# Editing an antibody Fv against a Sulfurimonas response regulator

The site on this Sulfurimonas response regulator poses a mixed chemical problem. Acidic loops lie beside helices bearing nonpolar patches and both kinds of charge, so a binder must reconcile electrostatics, backbone hydrogen bonding and shape. All structures here are computed, as is every judgment that an edit raises, lowers or preserves binding.

Target sequence: MDNGKTKNINELIKKAKNISILYAEDEKLLRERTASFFKKIFADVDVAVDGREALDKYMINKYDIVITDIEMPNMDGLELINNIRKLNKEQEIIINSAYTETEFRSEANKYNVTKYIRKPIEINEIIKILGEYIDKINLLSKKDNGR

Starting Fv: VH: EVKLHQSGAELVNPGASVKISCKAPGYILLISTIEWVKQRPGHGLEWIGEIFPKRGTTNYNEKFKDKATFTADTSSNTAYMQLSSLTSDDSAVYYCAKSKYNYWGQGTTVTVSS VL: DIELTQSPSSMYASLGERVTITCKASQDVSNRINWFQQKPGKSPKTLIYHTDLLEDGVPSRFSGSGSGQDYSLIISSLEFEDMGIYYCLQYYSKPLTFGGGTKLELK

Predicted complex (target, then binder):
């Protein structure tokens, strides 16, 4: 019996091989576990311990998706997003937060973030993020190649 | 525009302690690192240290580790620096700043009478 | 500790002049340099983050450059409101350290 879930996941993983991730998380154990899992799916995964390191890496490299916490030392996630938006208004940005007050969500909306998801990031959320991003770039590719 | 608000000026005797507060209206100050800076008249800026309130982690400049103590109160969204065993060398303007230094407090002048 | 040496320590310049202030670090700081302006009686204000990122509300006549140990703040055409003291800061390693400052005055 073929499993449609298995086929869909495998097809997404194959497409993910060209997708680069910048992942900012200040909690070491969570950062390492999540990054290890991302590296099984995505071709290029860079991690950062805070917003400052994330921005430094962003200035040097290109990333398809930036996934960031809000509460981080040295530079918080909202400040990171603000700086990224000065550099690229179209960057795919996902906020991953344990729990935030309404004012954090309101501030994040000012910067046109793609998605706001709760910690911890689970495999189903990763697959969903990947599928949505691939659908977006396929649509953009059709527009570029369309008549 | 967000600004950090510090407690008012202090005139204190040698040997006393003072506690400076730092608060941001309309923001949760405590979502990142808070820096503390000293400026004496006619001198430059000195980094005293920092606190990340989420984990309570602190880093002190070695020069100040026996002078300054950082705390934060999440219920009031306020950061504090306590200066102890004050001497005339502690007379200065003290600033709090948020992680990127875009958000500086207005400064708190501490004057130690001699 | 990483020492930052600013040059000059003070200078006079005319309106419309191009002004360059330098900051030399005692070791490579990997572009982790901020620049601040402090006017008399005021708290410092960040002009530039991470060598060359201009902060919101800062006039475009300000720019930064550099790498390794050598960094510069540039004012392309000096205006009256630009008088004050300018500081660099390294945040590459702790303790964070400031340059000694550059006092900028009109001729």
């Amino acid at each position: 019996m073929d499993n449609g879930k298995t086929k869909n996941i495998n097809e997404l993983i194959k497409k993910a091989k060209n997708i680069s991730i910048l992942y900012a998380e200040d909690e070491k154990l969570l950062r390492e576990r999540t990054a290890s899992f991302f590296k099984k799916i995505f071709a290029d995964v860079d991690v950062a311990v805070d917003g400052r390191e994330a921005l430094d890496k962003y200035m040097i490299n290109k990333y398809d998706i930036v996934i960031t916490d809000i509460e981080m030392p040295n530079m918080d996630g909202l400040e990171l997003i603000n700086n990224i938006r000065k550099l690229n208004k179209e960057q795919e940005i996902i906020i991953n937060s344990a729990y935030t007050e309404t004012e954090f969500r309101s501030e994040a909306n000012k910067y046109n973030v793609t998605k706001y998801i709760r910690k911890p990031i689970e495999i189903n959320e990763i697959i969903k993020i990947l599928g949505e991003y691939i659908d977006k770039i396929n649509l953009l590719s059709k527009k570029d190649n369309g008549r | 525009e967000v600004k950090l608000h510090q407690s008012g000026a202090e005139l204190v005797n040698p040997g006393a302690s003072v506690k400076i507060s730092c608060k941001a209206p309309g923001y949760i100050l405590l979502i990142s690192t808070i820096e503390w800076v000293k400026q004496r008249p006619g001198h430059g800026l000195e980094w005293i240290g920092e606190i990340f309130p989420k984990r309570g982690t602190t880093n002190y400049n070695e020069k100040f580790k026996d002078k300054a103590t950082f705390t934060a109160d999440t219920s009031s969204n306020t950061a504090y620096m306590q200066l102890s065993s004050l001497t005339s060398d502690d007379s200065a303007v003290y600033y709090c700043a948020k992680s990127k230094y875009n958000y500086w407090g207005q400064g708190t002048t501490v004057t130690v009478s001699s | 500790d990483i020492e930052l040496t600013q040059s000059p320590s003070s200078m006079y310049a005319s309106l419309g002049e191009r002004v360059t202030i330098t900051c030399k670090a005692s070791q490579d700081v990997s572009n982790r340099i901020n620049w601040f302006q402090q006017k008399p009686g005021k708290s410092p204000k960040t002009l530039i983050y991470h060598t060359d990122l201009l902060e919101d509300g800062v006039p475009s006549r300000f720019s930064g450059s550099g790498s390794g140990q050598d960094y510069s703040l540039i004012i392309s055409s000096l205006e009256f409101e630009d008088m004050g003291i300018y500081y660099c800061l390294q945040y590459y390693s702790k303790p964070l350290t400031f340059g000694g400052g550059t006092k900028l005055e009109l001729k």

Numbering is sequential along each chain, not by an antibody convention. Each round edits the running best, initially the starting Fv.

## Round 1

The edits are N to M at heavy-chain position 102, which grazes target E79, and Y to R at light-chain position 49, a framework residue resting on target L55 and M75. The binder bearing both is predicted to stick far worse than the running best. No reliable pose emerges. A charge may suit that nonpolar patch poorly, though neither edit is isolated.

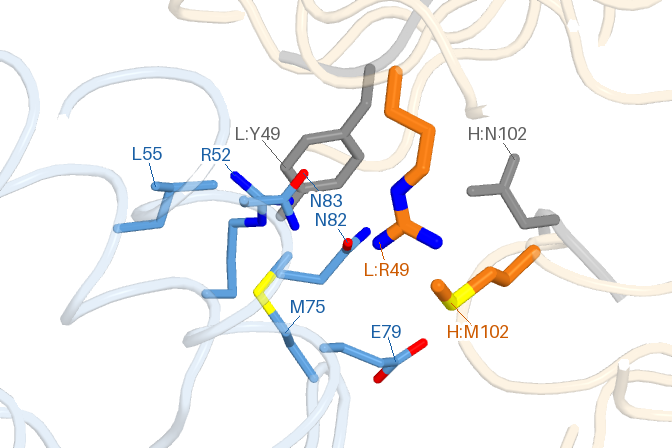
Light-chain Y to R at 49 and heavy-chain N to M at 102 near target L55, M75 and E79, with old side chains gray, new ones orange and target residues blue. Each close-up shows one of several predicted models, with close polar atoms joined by dashes; the text goes by what most predictions agree on, which may be fewer bonds.

## Round 2

The edit is Y to L at light-chain position 91, in CDR-L3, where the ring lies against target R52. Our model suggests that it severely hinders recognition, and the complex becomes uncertain. Leucine probably cannot replace the broad, polar-tipped surface that tyrosine offers arginine.

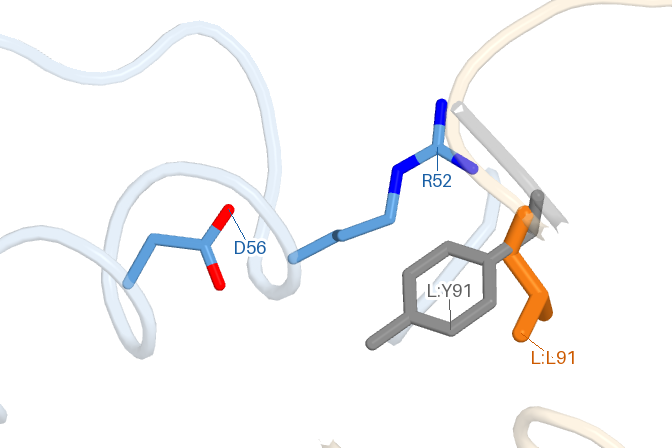
Light-chain Y to L at 91, with target R52 and D56.

## Round 3

The edit is S to D at heavy-chain position 32, in CDR-H1. The serine hydrogen-bonds to the target M72 backbone and touches D76. This is likely a major setback, with no dependable placement. Aspartate plausibly crowds the loop and repels target D76.

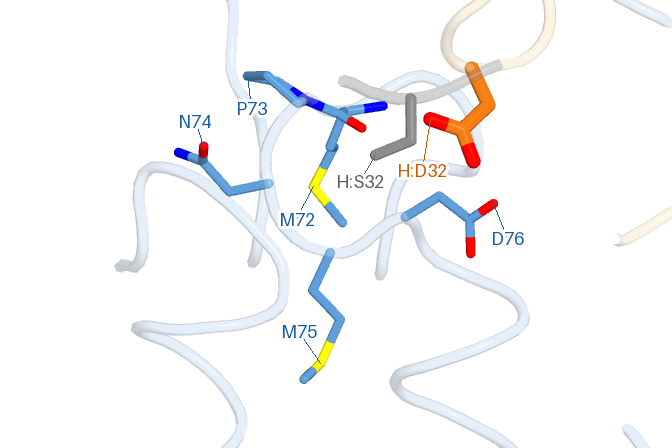
Heavy-chain S to D at 32, with target M72 through D76.

## Round 4

The edits are K to G at heavy-chain position 98, which salt-bridges target D76, and Y to W at light-chain position 49, which covers target L55 and M75. This binder is expected to stick far worse than the running best. Its pose is unresolved. Glycine cannot pair with D76 and tryptophan may be too bulky; either could be responsible.

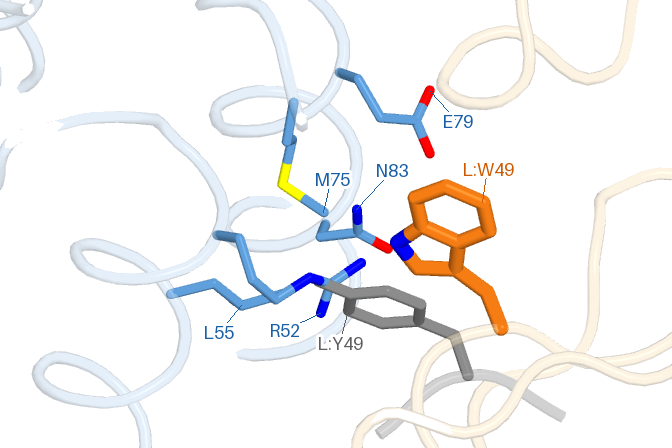
Light-chain Y to W at 49, with target L55 and M75.

## Round 5

The heavy-chain edits are G to Q at position 26, which brushes target E103, and K to R at position 54, which salt-bridges target D26 and D69 and contacts E71, near like-charged K119. The light-chain edits are L to Q at position 53, against target L55 and M59, and L to F at position 54, at the edge of target K86.

Our model suggests that the set greatly hinders recognition. Without a credible pose the cause is unclear, though glutamine may suit the nonpolar patch less than leucine.

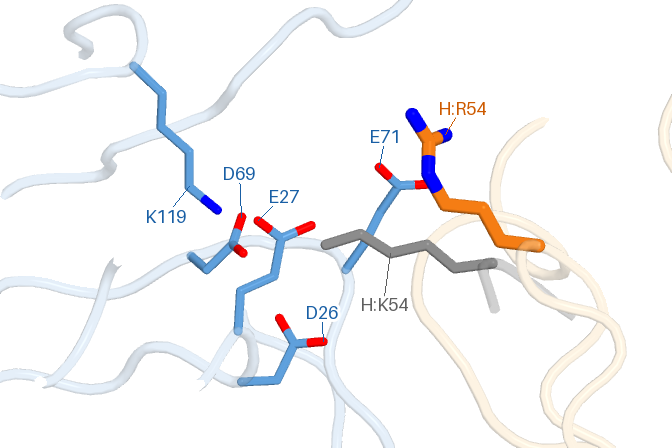
Heavy-chain K to R at 54, laid onto the earlier design's pose, with target D26, D69, E71 and K119.

## Round 6

The edit is R to H at light-chain position 32, in CDR-L1. The arginine salt-bridges target D56 but sits close to target R52. This is likely an improvement, and it becomes the running best.

Histidine hydrogen-bonds to target D56 and, being mostly neutral, probably relieves repulsion from R52. The gain comes despite losing the light-chain H50 hydrogen bond to target D56 and the light-chain D56 salt bridge to target K86.

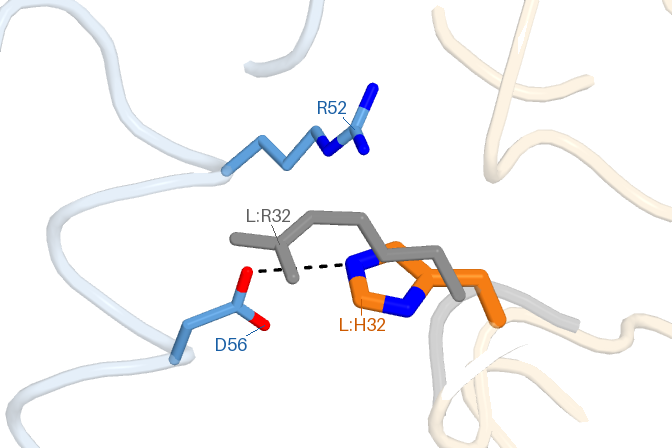
Light-chain R to H at 32, with target R52 and D56.

## Round 7

The heavy-chain edits are K to N at position 54, which pairs with target D26 and D69, and S to L at position 99, in CDR-H3, which hydrogen-bonds to target E79. The resulting binder is predicted to stick far worse than the running best, and cannot be placed reliably. Leucine may be a poor neighbor for the carboxylate, but the two effects are inseparable.

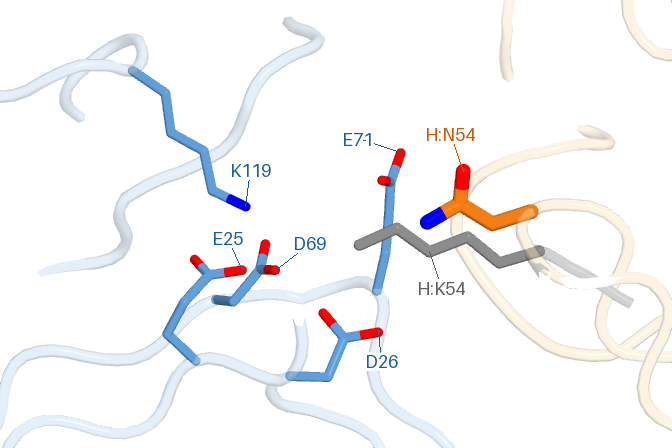
Heavy-chain K to N at 54, with target D26, D69 and E71.

## Round 8

The heavy-chain edits are G to N at position 26, Y to F at position 27, T to I at position 33 and R to H at position 55. On the target, the glycine skims E103, the tyrosine meets E103 and E107, the threonine hydrogen-bonds to the N74 backbone, and the arginine salt-bridges D26 and touches E27.

Our model suggests that these edits sharply hinder recognition, leaving no convincing complex. Losing hydroxyls and a positive charge beside acidic, polar surface may contribute.

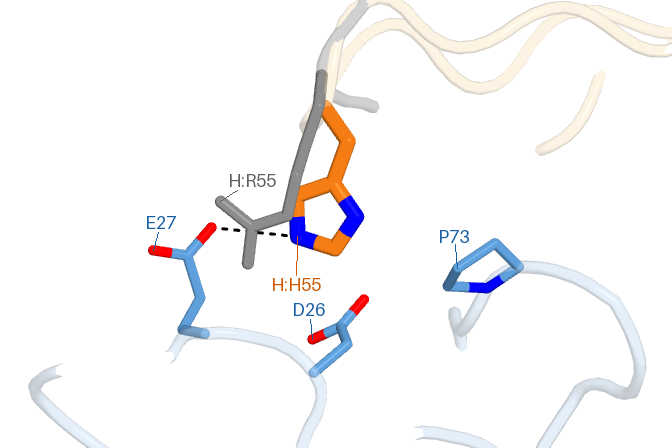
Heavy-chain R to H at 55, with target D26, E27 and P73.

## Round 9

The edits are N to S at heavy-chain position 102, marginally contacting target E79, and E to A at light-chain position 55, salt-bridged to target K86. The pair is likely a large setback. The pose is uncertain, and alanine's inability to pair with K86 is one possible reason.

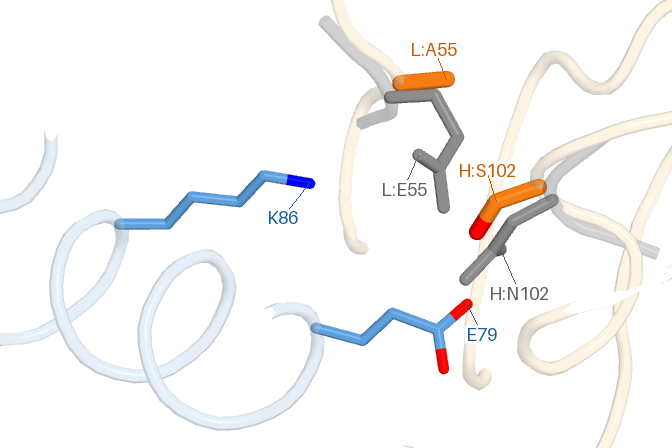
Heavy-chain N to S at 102 and light-chain E to A at 55, laid onto the earlier design's pose, with target E79 and K86.

## Round 10

The edits are S to T at heavy-chain position 32, now hydrogen-bonded to the target backbone at M72, N74 and M75, and D to E at light-chain position 56, loosely touching target N82 and K86. The binder bearing them is predicted to stick far worse than the running best. No trustworthy pose remains. Both edits preserve their functional groups, but the serine's niche may lack room for a methyl.

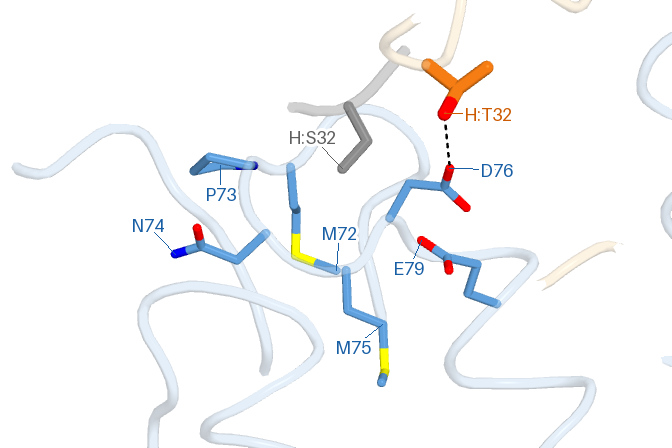
Heavy-chain S to T at 32, with target M72 through D76.

## Round 11

The edit is E to A at light-chain position 55 alone, at the CDR-L2 salt bridge to target K86. Our model suggests that it strongly hinders recognition, again without a settled pose. This edit could therefore account for round 9, plausibly through the lost charge pair.

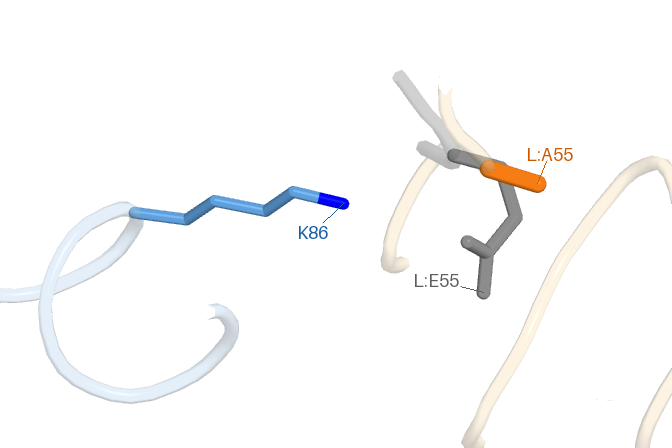
Light-chain E to A at 55, with target K86.

## Round 12

The heavy-chain edits are I to T at position 31, nestled against target E71, D76 and F104, and S to I at position 32, bonded to the target loop backbone. The light-chain edits are L to F at position 54 and Y to F at position 91, which make backbone hydrogen bonds with target K86 and R52, respectively; the tyrosine also leans on R52.

The combination is likely a severe setback, with no clear docking arrangement. No edit is isolated, but isoleucine at heavy-chain 32 fits the inference that this niche is small and polar.

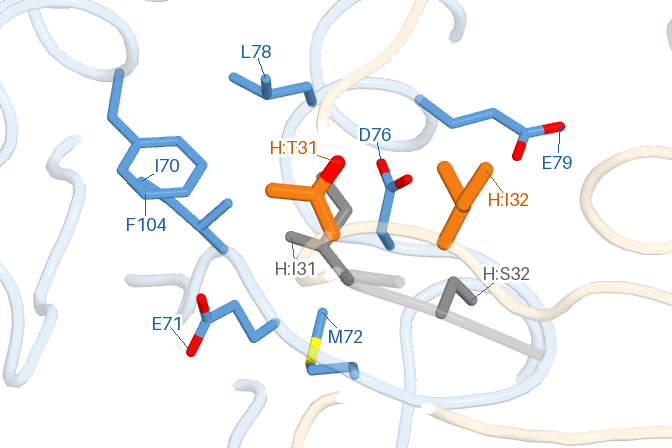
Heavy-chain I to T at 31 and S to I at 32, with target E71, M72, D76 and F104.

## Round 13

The edits are F to M at heavy-chain position 52, lying over target D26, M72 and P73, and Y to L at light-chain position 92, which has a backbone hydrogen bond with target R52. This binder is expected to stick far worse than the running best. Its placement is doubtful; flexible methionine may cover the loop less well than a flat ring, though either edit could matter.

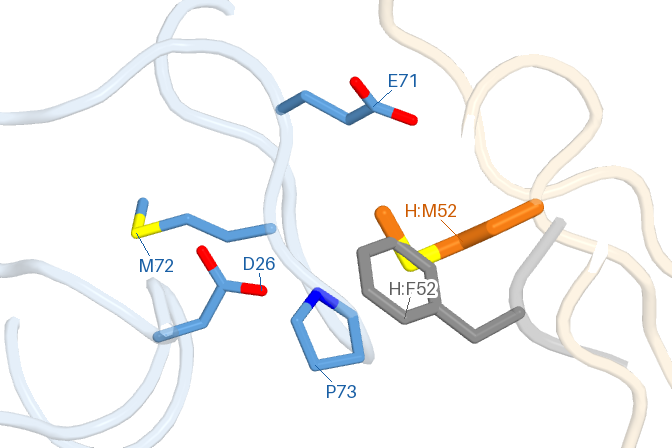
Heavy-chain F to M at 52, with target D26, M72 and P73.

## Round 14

The light-chain edits are N to K at position 31, which has no persistent target contact, and Y to S at position 91, which rests on target R52. Our model suggests that they greatly hinder recognition and yield no reliable pose. Loss of the tyrosine would be consistent with round 2, although the lysine may contribute.

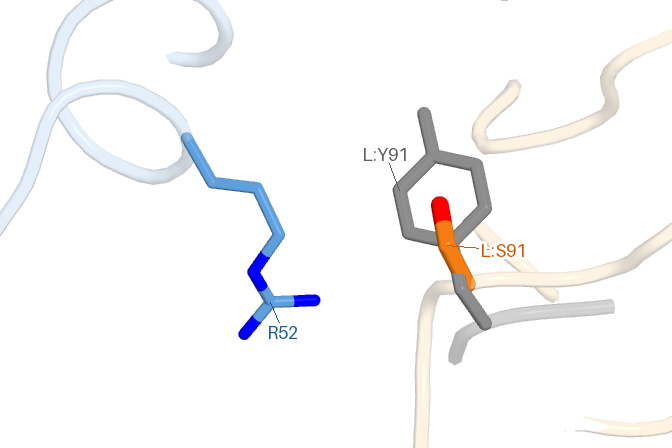
Light-chain Y to S at 91, with target R52.

## Round 15

The edits are K to P at heavy-chain position 100, which lightly contacts target N74, and L to Q at light-chain position 96, which makes no lasting target contact. Together they are likely an improvement, and both are carried forward.

Proline settles against target E79, while glutamine still lacks steady contact. Heavy-chain S32 trades its M72 backbone bond and D76 packing for a hydrogen bond to target D76. Heavy-chain S99 switches from target E79 to the N74 backbone, and heavy-chain K54 gains a salt bridge to target E71. Proline may favorably stiffen CDR-H3, but cannot be credited alone.

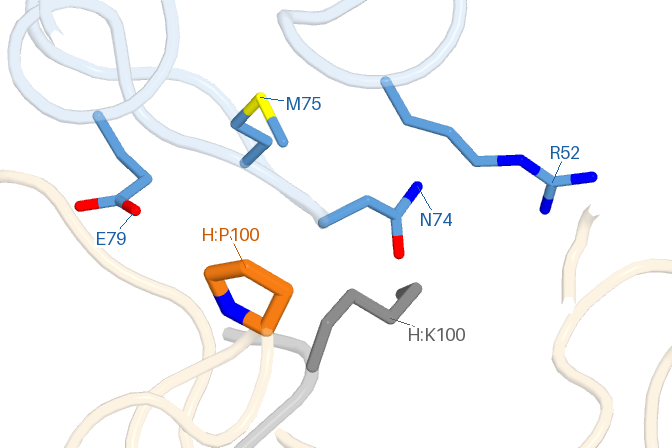
Heavy-chain K to P at 100, with target N74, M75 and E79.

## Round 16

The heavy-chain edits are L to K at position 30, which grazes target E71 and Y99, and K to P at position 54, paired with target E71 but near K119. The light-chain edits are D to V at position 52, without stable target contact, and Y to D at position 92, which has a backbone bond with target R52. The binder bearing them is predicted to stick better than the running best and replaces it.

The new lysine makes a backbone hydrogen bond with target Y99, and valine just reaches target M59. Aspartate adds a salt bridge to target R52. Proline stays against target E71 without the K119 repulsion, while heavy-chain R55 gains a salt bridge to target E27. Better charge matching may explain the combined gain, and lysine at heavy-chain 54 appears dispensable in this setting.

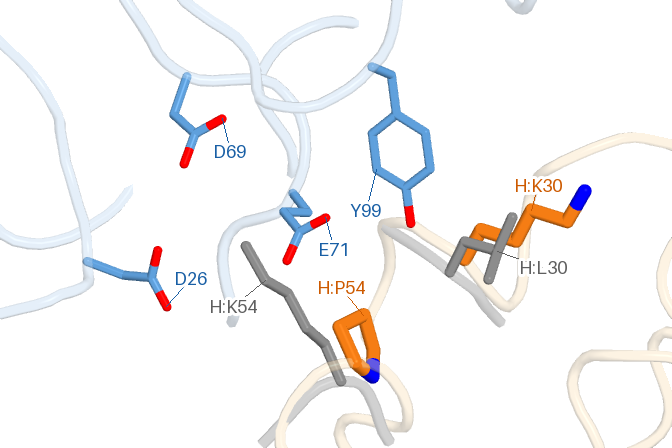
Heavy-chain K to P at 54 and L to K at 30, with target D26, D69, E71 and Y99.

## What the target wants

The overall best design combines rounds 6, 15 and 16. It has a confidently modelled interface and is predicted to bind far better than the start.

Final Fv: VH: EVKLHQSGAELVNPGASVKISCKAPGYILKISTIEWVKQRPGHGLEWIGEIFPPRGTTNYNEKFKDKATFTADTSSNTAYMQLSSLTSDDSAVYYCAKSPYNYWGQGTTVTVSS VL: DIELTQSPSSMYASLGERVTITCKASQDVSNHINWFQQKPGKSPKTLIYHTVLLEDGVPSRFSGSGSGQDYSLIISSLEFEDMGIYYCLQYDSKPQTFGGGTKLELK

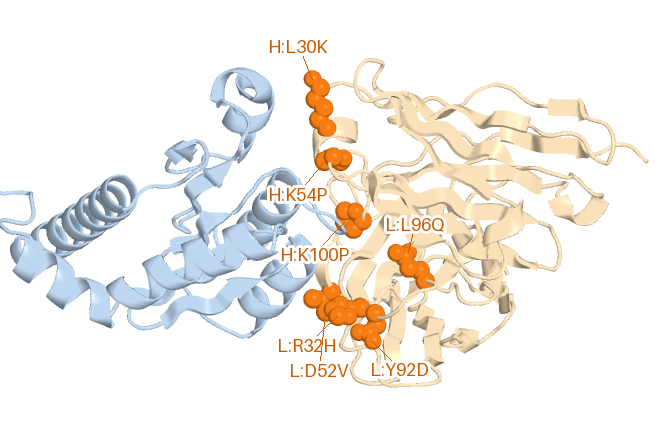
The final complex, with the target pale blue, the binder pale orange and side chains differing from the start as orange spheres.

At the target's acidic loops, the predictions favor small hydroxyl residues at heavy-chain 32, 33 and 99, with heavy-chain R55 meeting target D26, E27 and E71 and heavy-chain K98 meeting target D76. Heavy-chain Y27, I31 and F52 and light-chain Y49 and L53 supply aromatic and nonpolar packing. Around target R52, the predictions favor light-chain H32, Y91 and D92: a mostly neutral hydrogen-bond partner, a tyrosine ring and an acid. Near target K86 they favor acids at light-chain 55 and 56, though only the latter salt-bridges it in the final model.

Single edits argue most directly against a positive charge at light-chain 32, an acid at heavy-chain 32, leucine at light-chain 91 and alanine at light-chain 55. The other preferences, including prolines at heavy-chain 54 and 100, rest on grouped edits or modelled contacts and are less certain.